# Shaping a minibinder against a Rhodobacterales protein

The target is a putative signal peptide protein from Rhodobacterales.

Target sequence: MIRAFILTLLFAAPAAANPIADVICDDTPRMKTKLERQLRAEKQSIGLRGPEQVVEVWTDERGDWTMVITYASGKSCIVAMGEAWTDLPRKDPA

Starting minibinder: EEVIEIDVPFPDEVDEVLARFTDPNGNTVYPTFRREENGITVTSAYALTPDGEFEPYTGPFRVRRA

Co-folded model of the target and the binder:
């Protein structure tokens, strides 16, 4: 039924028609360098996500932000980006 | 109705990534993919408009695991 060979012969379709997503992950030291050098960002906040993941928020002077998950394995991945990062004050528990 | 098939190369041990691809119309799209037991879920997707704004991306696409 599927005659991929015939389909290929008929049109020689552009083989790269399917896009490959450019995932934004790297070894943690290389990701740190990218965030600092290319985005001019610095780590602003961190939080734990499970025992082996650290969620990091990096911001630049404009308030543009990048959310990164750093894994215990030594990989870091961007999971979100945005603008105008704003910390809201919390009421003191005491 | 056109479904865009996209390869997403998750690194080992990584469960969630922001990705970037260009759709057939030339829009730059930023989906977030999460790898789950049943497959890959798209948790959000935004496109960068020509005006430089982000808006939700609703174009159909399907993820192929590398």

Structures and binding outcomes alike are a model's in silico predictions, not measurements.

## Strands 1 and 2 and the loop between them

The binder mutations D7->N/V14->S are predicted to impair binding, so the starting sequence remains the working design. D7 forms backbone hydrogen bonds with target P19 and A21, while V14 rests against target Y71 and C77. The variant cannot be placed reliably. Asparagine could keep the backbone pairing, so lost hydrophobic contact at 14 is the likelier cause, though neither change is isolated.

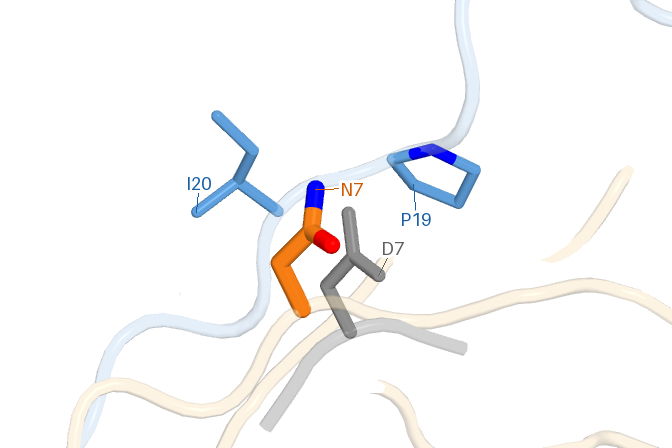
D7->N near target P19 and I20, with the old side chain gray, the new one orange and target residues blue. In every panel, a dashed line is a polar contact in that particular model; only those that persist from model to model count as bonds in the text.

With V17->L, predicted binding is essentially unchanged, and the mutation is not kept. In strand 2, valine touches target V23, C25 and C77. Leucine keeps V23 and C25 but gives up C77, apparently at little cost.

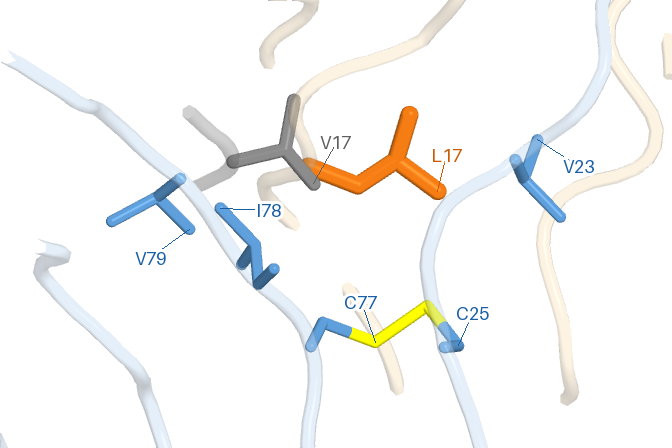
V17->L among target V23, C25, C77, I78 and V79.

E13->D/V17->P is predicted to bind more weakly and is dropped. Loop residue E13 only grazes target Y71 and S73, whereas V17 sits on a hydrophobic patch. No dependable binding mode emerges, plausibly because proline, with its constrained backbone and missing amide hydrogen, distorts strand 2.

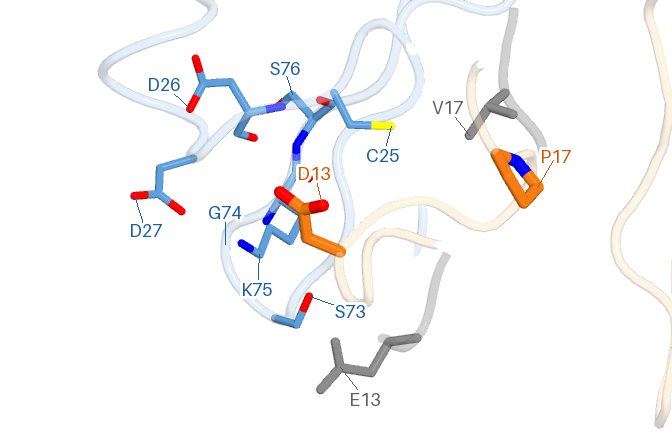
E13->D/V17->P laid onto the working design's pose, near target C25, S73 and K75.

E13->Q/L18->F is predicted to destabilize the complex and is set aside. L18 hydrogen-bonds through its backbone to target I24 and I78, and its side chain lies against both, plus V79 and M81. The variant's placement is uncertain. A rigid ring may fit this surface less well than leucine, although Q13 could contribute.

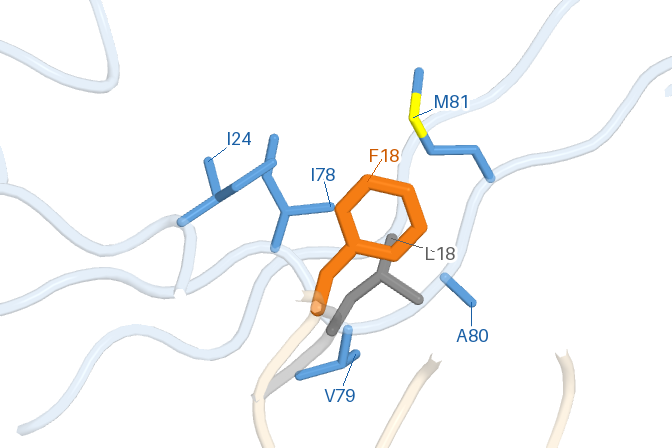
L18->F beside target I24, I78, V79, A80 and M81.

For V8->M/A19->M, predicted binding is reduced, and neither is kept. V8 brushes target A21 and V23, and A19 sits against that same valine. The model finds no convincing complex, perhaps because long side chains crowd a place where the backbones must come close.

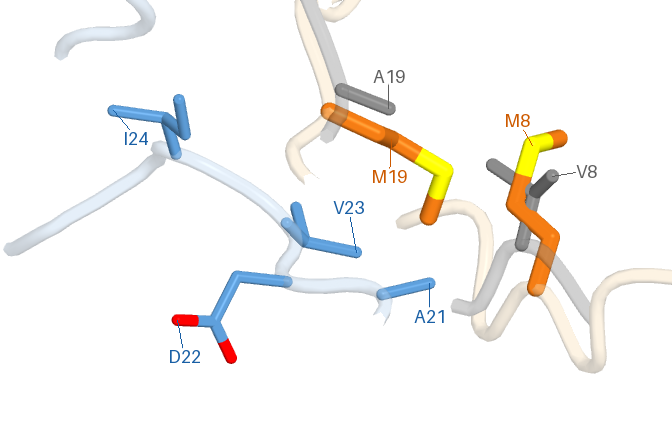
V8->M/A19->M along target A21, D22, V23 and I24.

V14->R/V17->A is less likely to bind, by the model, and is discarded. Together the valines cover target V23, C25, Y71 and C77. The new contacts are unresolved, but adding a charge and shortening a side chain would be expected to leave this hydrophobic surface poorly matched.

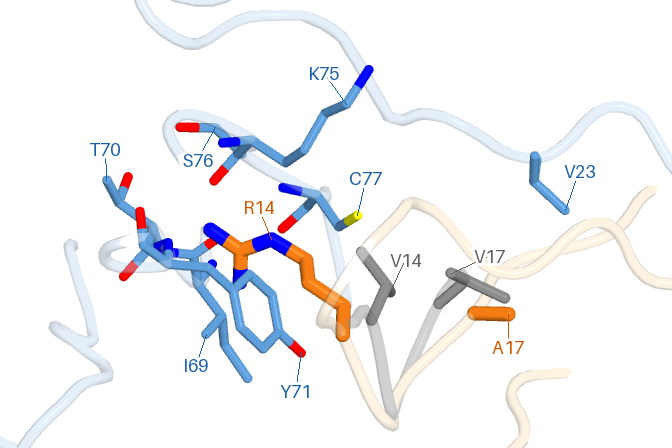
V14->R/V17->A overlaid on the working design's pose, near target V23, Y71 and C77.

D7->L/V14->W also reduces predicted binding, leaving the working design as it is. No reliable arrangement is found. Tryptophan may be too large for valine's place against target Y71 and C77, or leucine may be a poor substitute for the acid beside target I20.

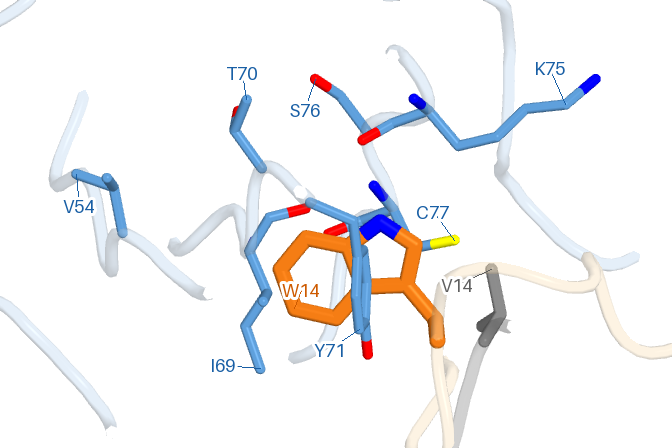
V14->W superimposed on the working design's pose, near target I69, Y71 and C77.

E5->Y/R20->D is predicted to impair binding and is not adopted. E5 only skims target N18 and P19, but R20 holds target D22 by both backbone hydrogen bonding and a salt bridge. Aspartate would set one negative charge against another, a reasonable explanation for why the model cannot settle on a complex.

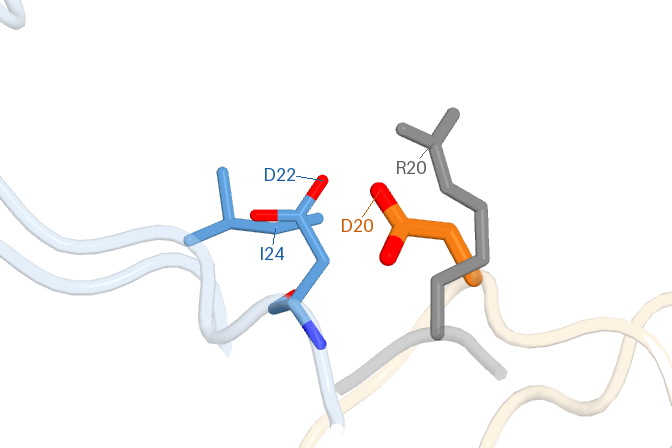
R20->D laid onto the working design's pose, beside target D22 and I24.

L18->W/A19->N is predicted to bind more weakly and is dropped. It puts a bulky ring where leucine meets target I24, I78, V79 and M81, and a polar amide where alanine meets target V23. Either could disturb the pairing of strand 2, though the modelled complex is too uncertain to say.

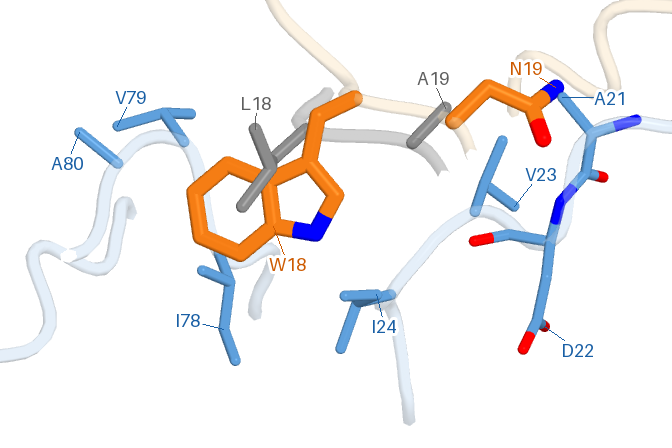
L18->W/A19->N overlaid on the working design's pose, near target V23, I24, I78 and V79.

With E13->Q/A19->R, predicted binding is reduced, and the working design stands. E13 has only glancing contacts to lose, while arginine replaces a methyl group against target V23 with a long, charged chain. Crowding is plausible, but there is no trustworthy placement to confirm it.

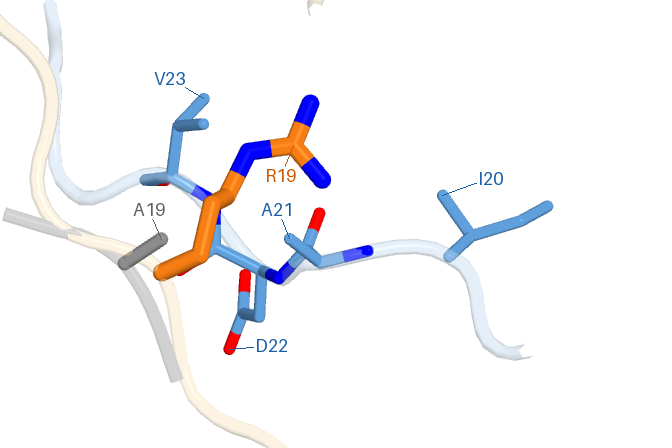
A19->R superimposed on the working design's pose, beside target I20, A21, D22 and V23.

V14->W/L18->Y is predicted to destabilize the complex and is set aside. Aromatics replace the aliphatic contacts with target Y71 and C77 and with the patch around target I78, and the binder finds no clear seat. These sites seem to select for shape as well as hydrophobicity.

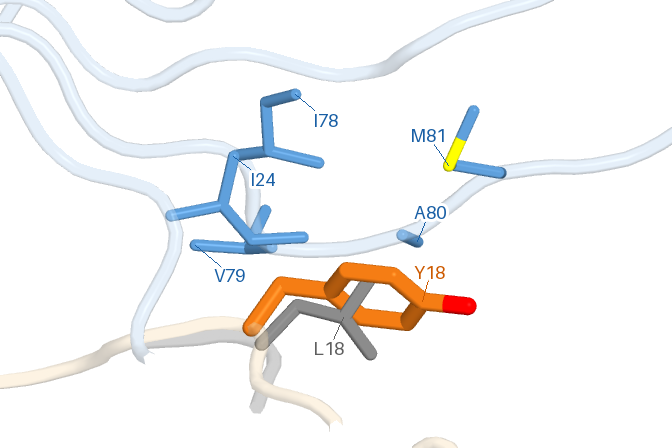
L18->Y laid onto the working design's pose, near target I24, I78, V79 and M81.

By the model, D15->P/S44->D is less likely to bind, and it is not kept. The D15 backbone hydrogen-bonds to target Y71, while S44, in strand 4, has no lasting target contact. The new geometry is uncertain, but proline could remove that bond or bend the loop away.

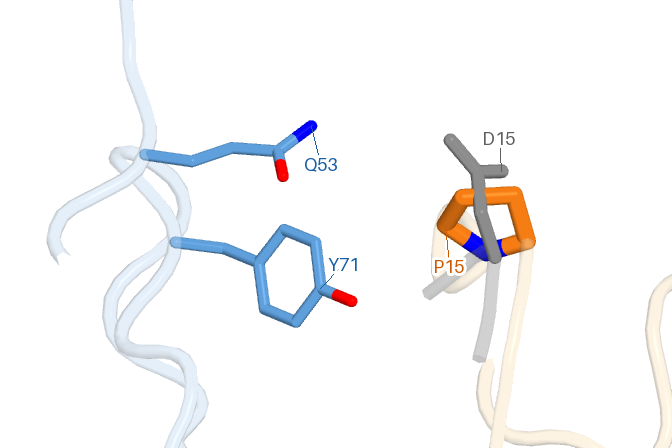
D15->P beside target Q53 and Y71.

## Along the target's N18 to V23 loop

D7->E/T58->D is predicted to improve binding and becomes the working design. E7 retains the backbone bonds to target P19 and A21 and the contact with I20. Loop position 58 makes no steady target contact before or after, and binder A19 loosens from target V23. These contacts do not explain the gain.

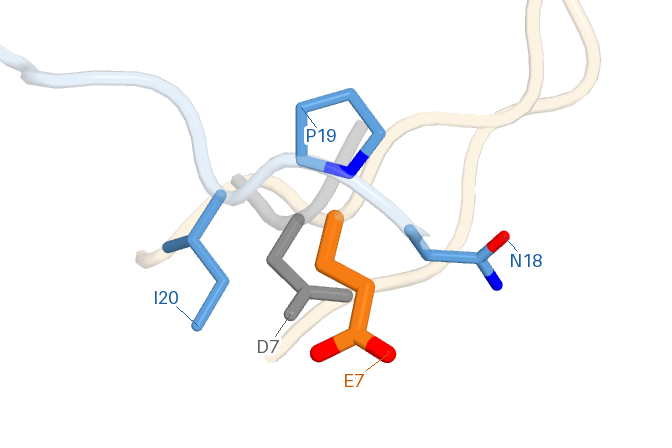
D7->E near target N18, P19 and I20.

V17->L/A19->G is predicted to bind more tightly, and both mutations are carried forward. L17 keeps target V23 and loses C77, while G19 only grazes target D22 and V23. Elsewhere, binder E13 gains contact with target K75 and binder F33 with target A21, as binder E16 leaves target I69. Since V17->L alone was neutral, removing the methyl at 19 may let the strand settle, though that comparison involves an earlier background.

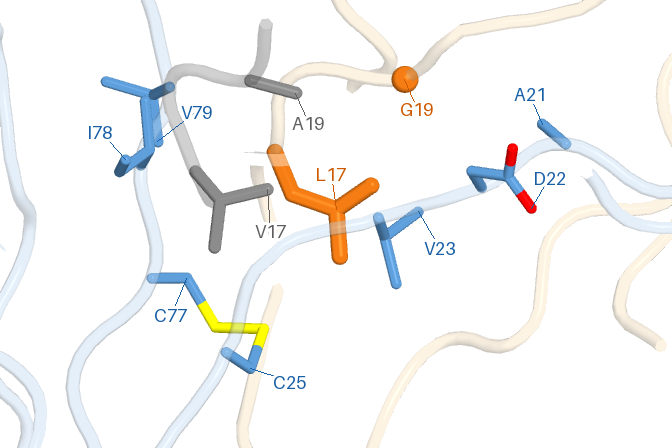
V17->L/A19->G among target A21, D22, V23, C25 and C77.

I6->V improves predicted binding and joins the working design. By now isoleucine touches target P19 and A21 only lightly, as does valine. The differences lie nearby: binder E5 gains a hydrogen bond to target N18, and binder F21 meets target A21. The smaller side chain may let its neighbours approach.

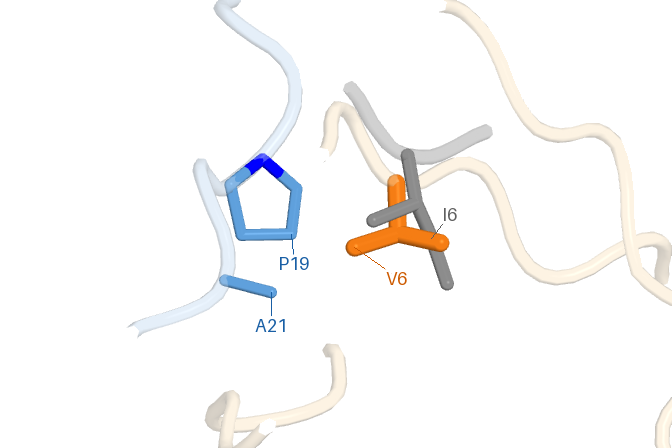
I6->V beside target P19 and A21.

## Strand 3 and the periphery

P31->A/P60->E is predicted to stabilize the complex and is kept. Neither position, in strands 3 and 6, steadily touches the target in either form. Binder F33 loses target A21, and binder E53 comes near the like-charged target E83, neither of which explains a gain. Removing prolines from strands may instead favor the binder's own sheet.

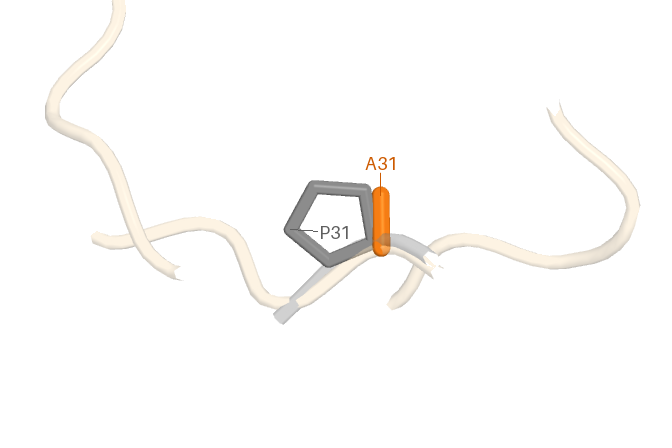
P31->A, with no target residue close enough to be drawn.

With G19->V/T32->M, predicted binding is sharply reduced, and the pair is rejected. T32 hydrogen-bonds to the backbone of target V79, which a methionine side chain cannot do. Valine adds a branched group where glycine skims target A21, D22 and V23. Either could account for the lack of a well-defined complex.

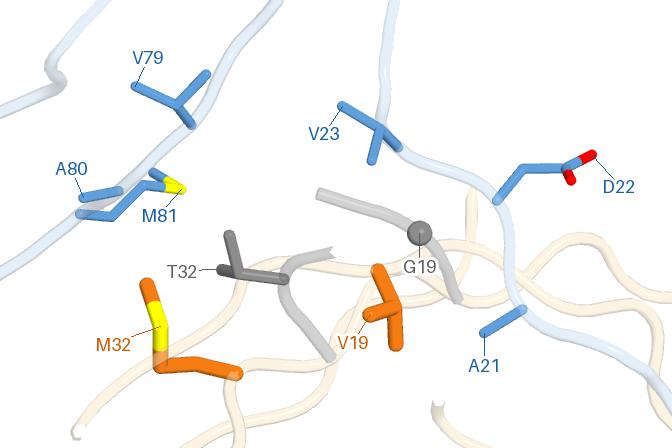
G19->V/T32->M near target A21, D22, V23, V79, A80 and M81.

E37->P/T43->I is more likely to bind, by the model, and becomes the working design. Neither site makes a lasting target contact, but binder E53 no longer sits close to target E83. Relief of that repulsion may help, as might a stiffer loop at 37 or isoleucine's fit within strand 4.

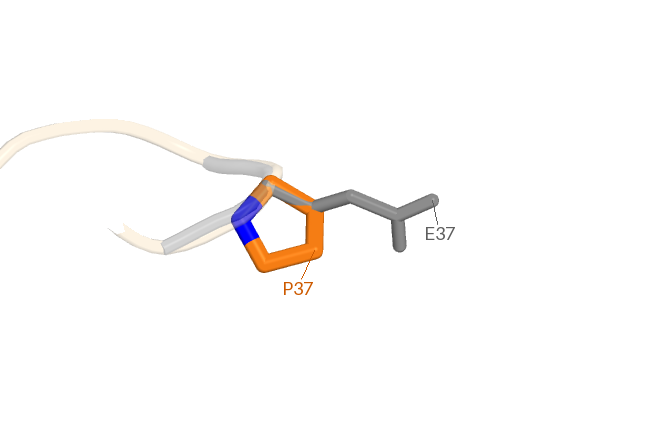
E37->P, with no target residue within drawing range.

## Strand 1 beside target I20

Reverting with E7->D is predicted to impair binding greatly, so glutamate stays. Both residues pair with the backbone of target P19 and A21 and touch I20, and the variant even adds a hydrogen bond from the binder's E16 backbone to target Y71. This isolates a strong preference for glutamate in this background, which the contacts leave unexplained.

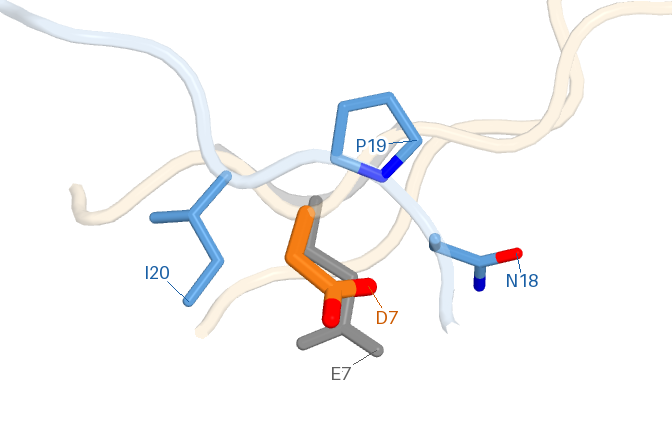
E7->D near target N18, P19 and I20.

## The interface as a whole

The best design carries I6->V/D7->E/V17->L/A19->G/P31->A/E37->P/T43->I/T58->D/P60->E and is predicted to bind far more tightly than the start, with a confidently modelled interface.

Final minibinder: EEVIEVEVPFPDEVDELLGRFTDPNGNTVYATFRREPNGITVISAYALTPDGEFEPYDGEFRVRRA

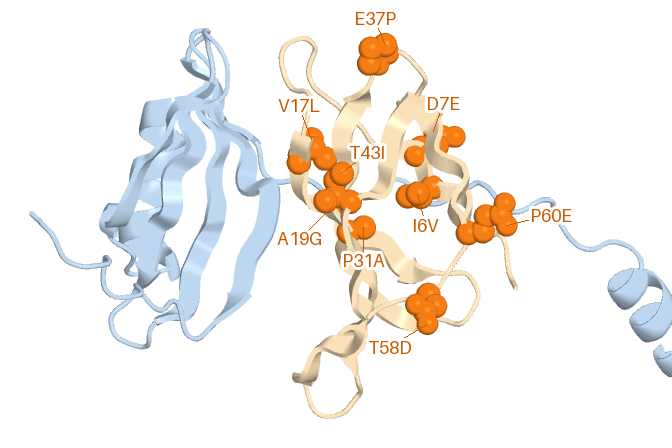
The final complex, with the target pale blue, the binder pale orange and side chains that differ from the start as orange spheres.

The predictions favor a binder that pairs backbone to backbone with this target: E7 with target P19 and A21, L18 with target I78, and R20 with target D22. Moderately sized hydrophobic side chains fill in around that pairing, with V14 on target Y71 and C77, valine or leucine at 17 on target V23, and L18 on target I78, V79 and M81. Polar contacts complete it, including salt bridges from R20 to target D22 and from D15 and E16 to target R49, and the hydrogen bond from T32 to target V79.

On the binder, the model prefers glutamate to aspartate at 7 and valine to isoleucine at 6, both tested alone. The remaining advice rests on paired mutations and is less certain. The predictions favor keeping 19 very small and threonine at 32, and avoiding aromatics at 14 and 18, polar or charged residues at 14, proline at 15 or 17, and an acid at 20.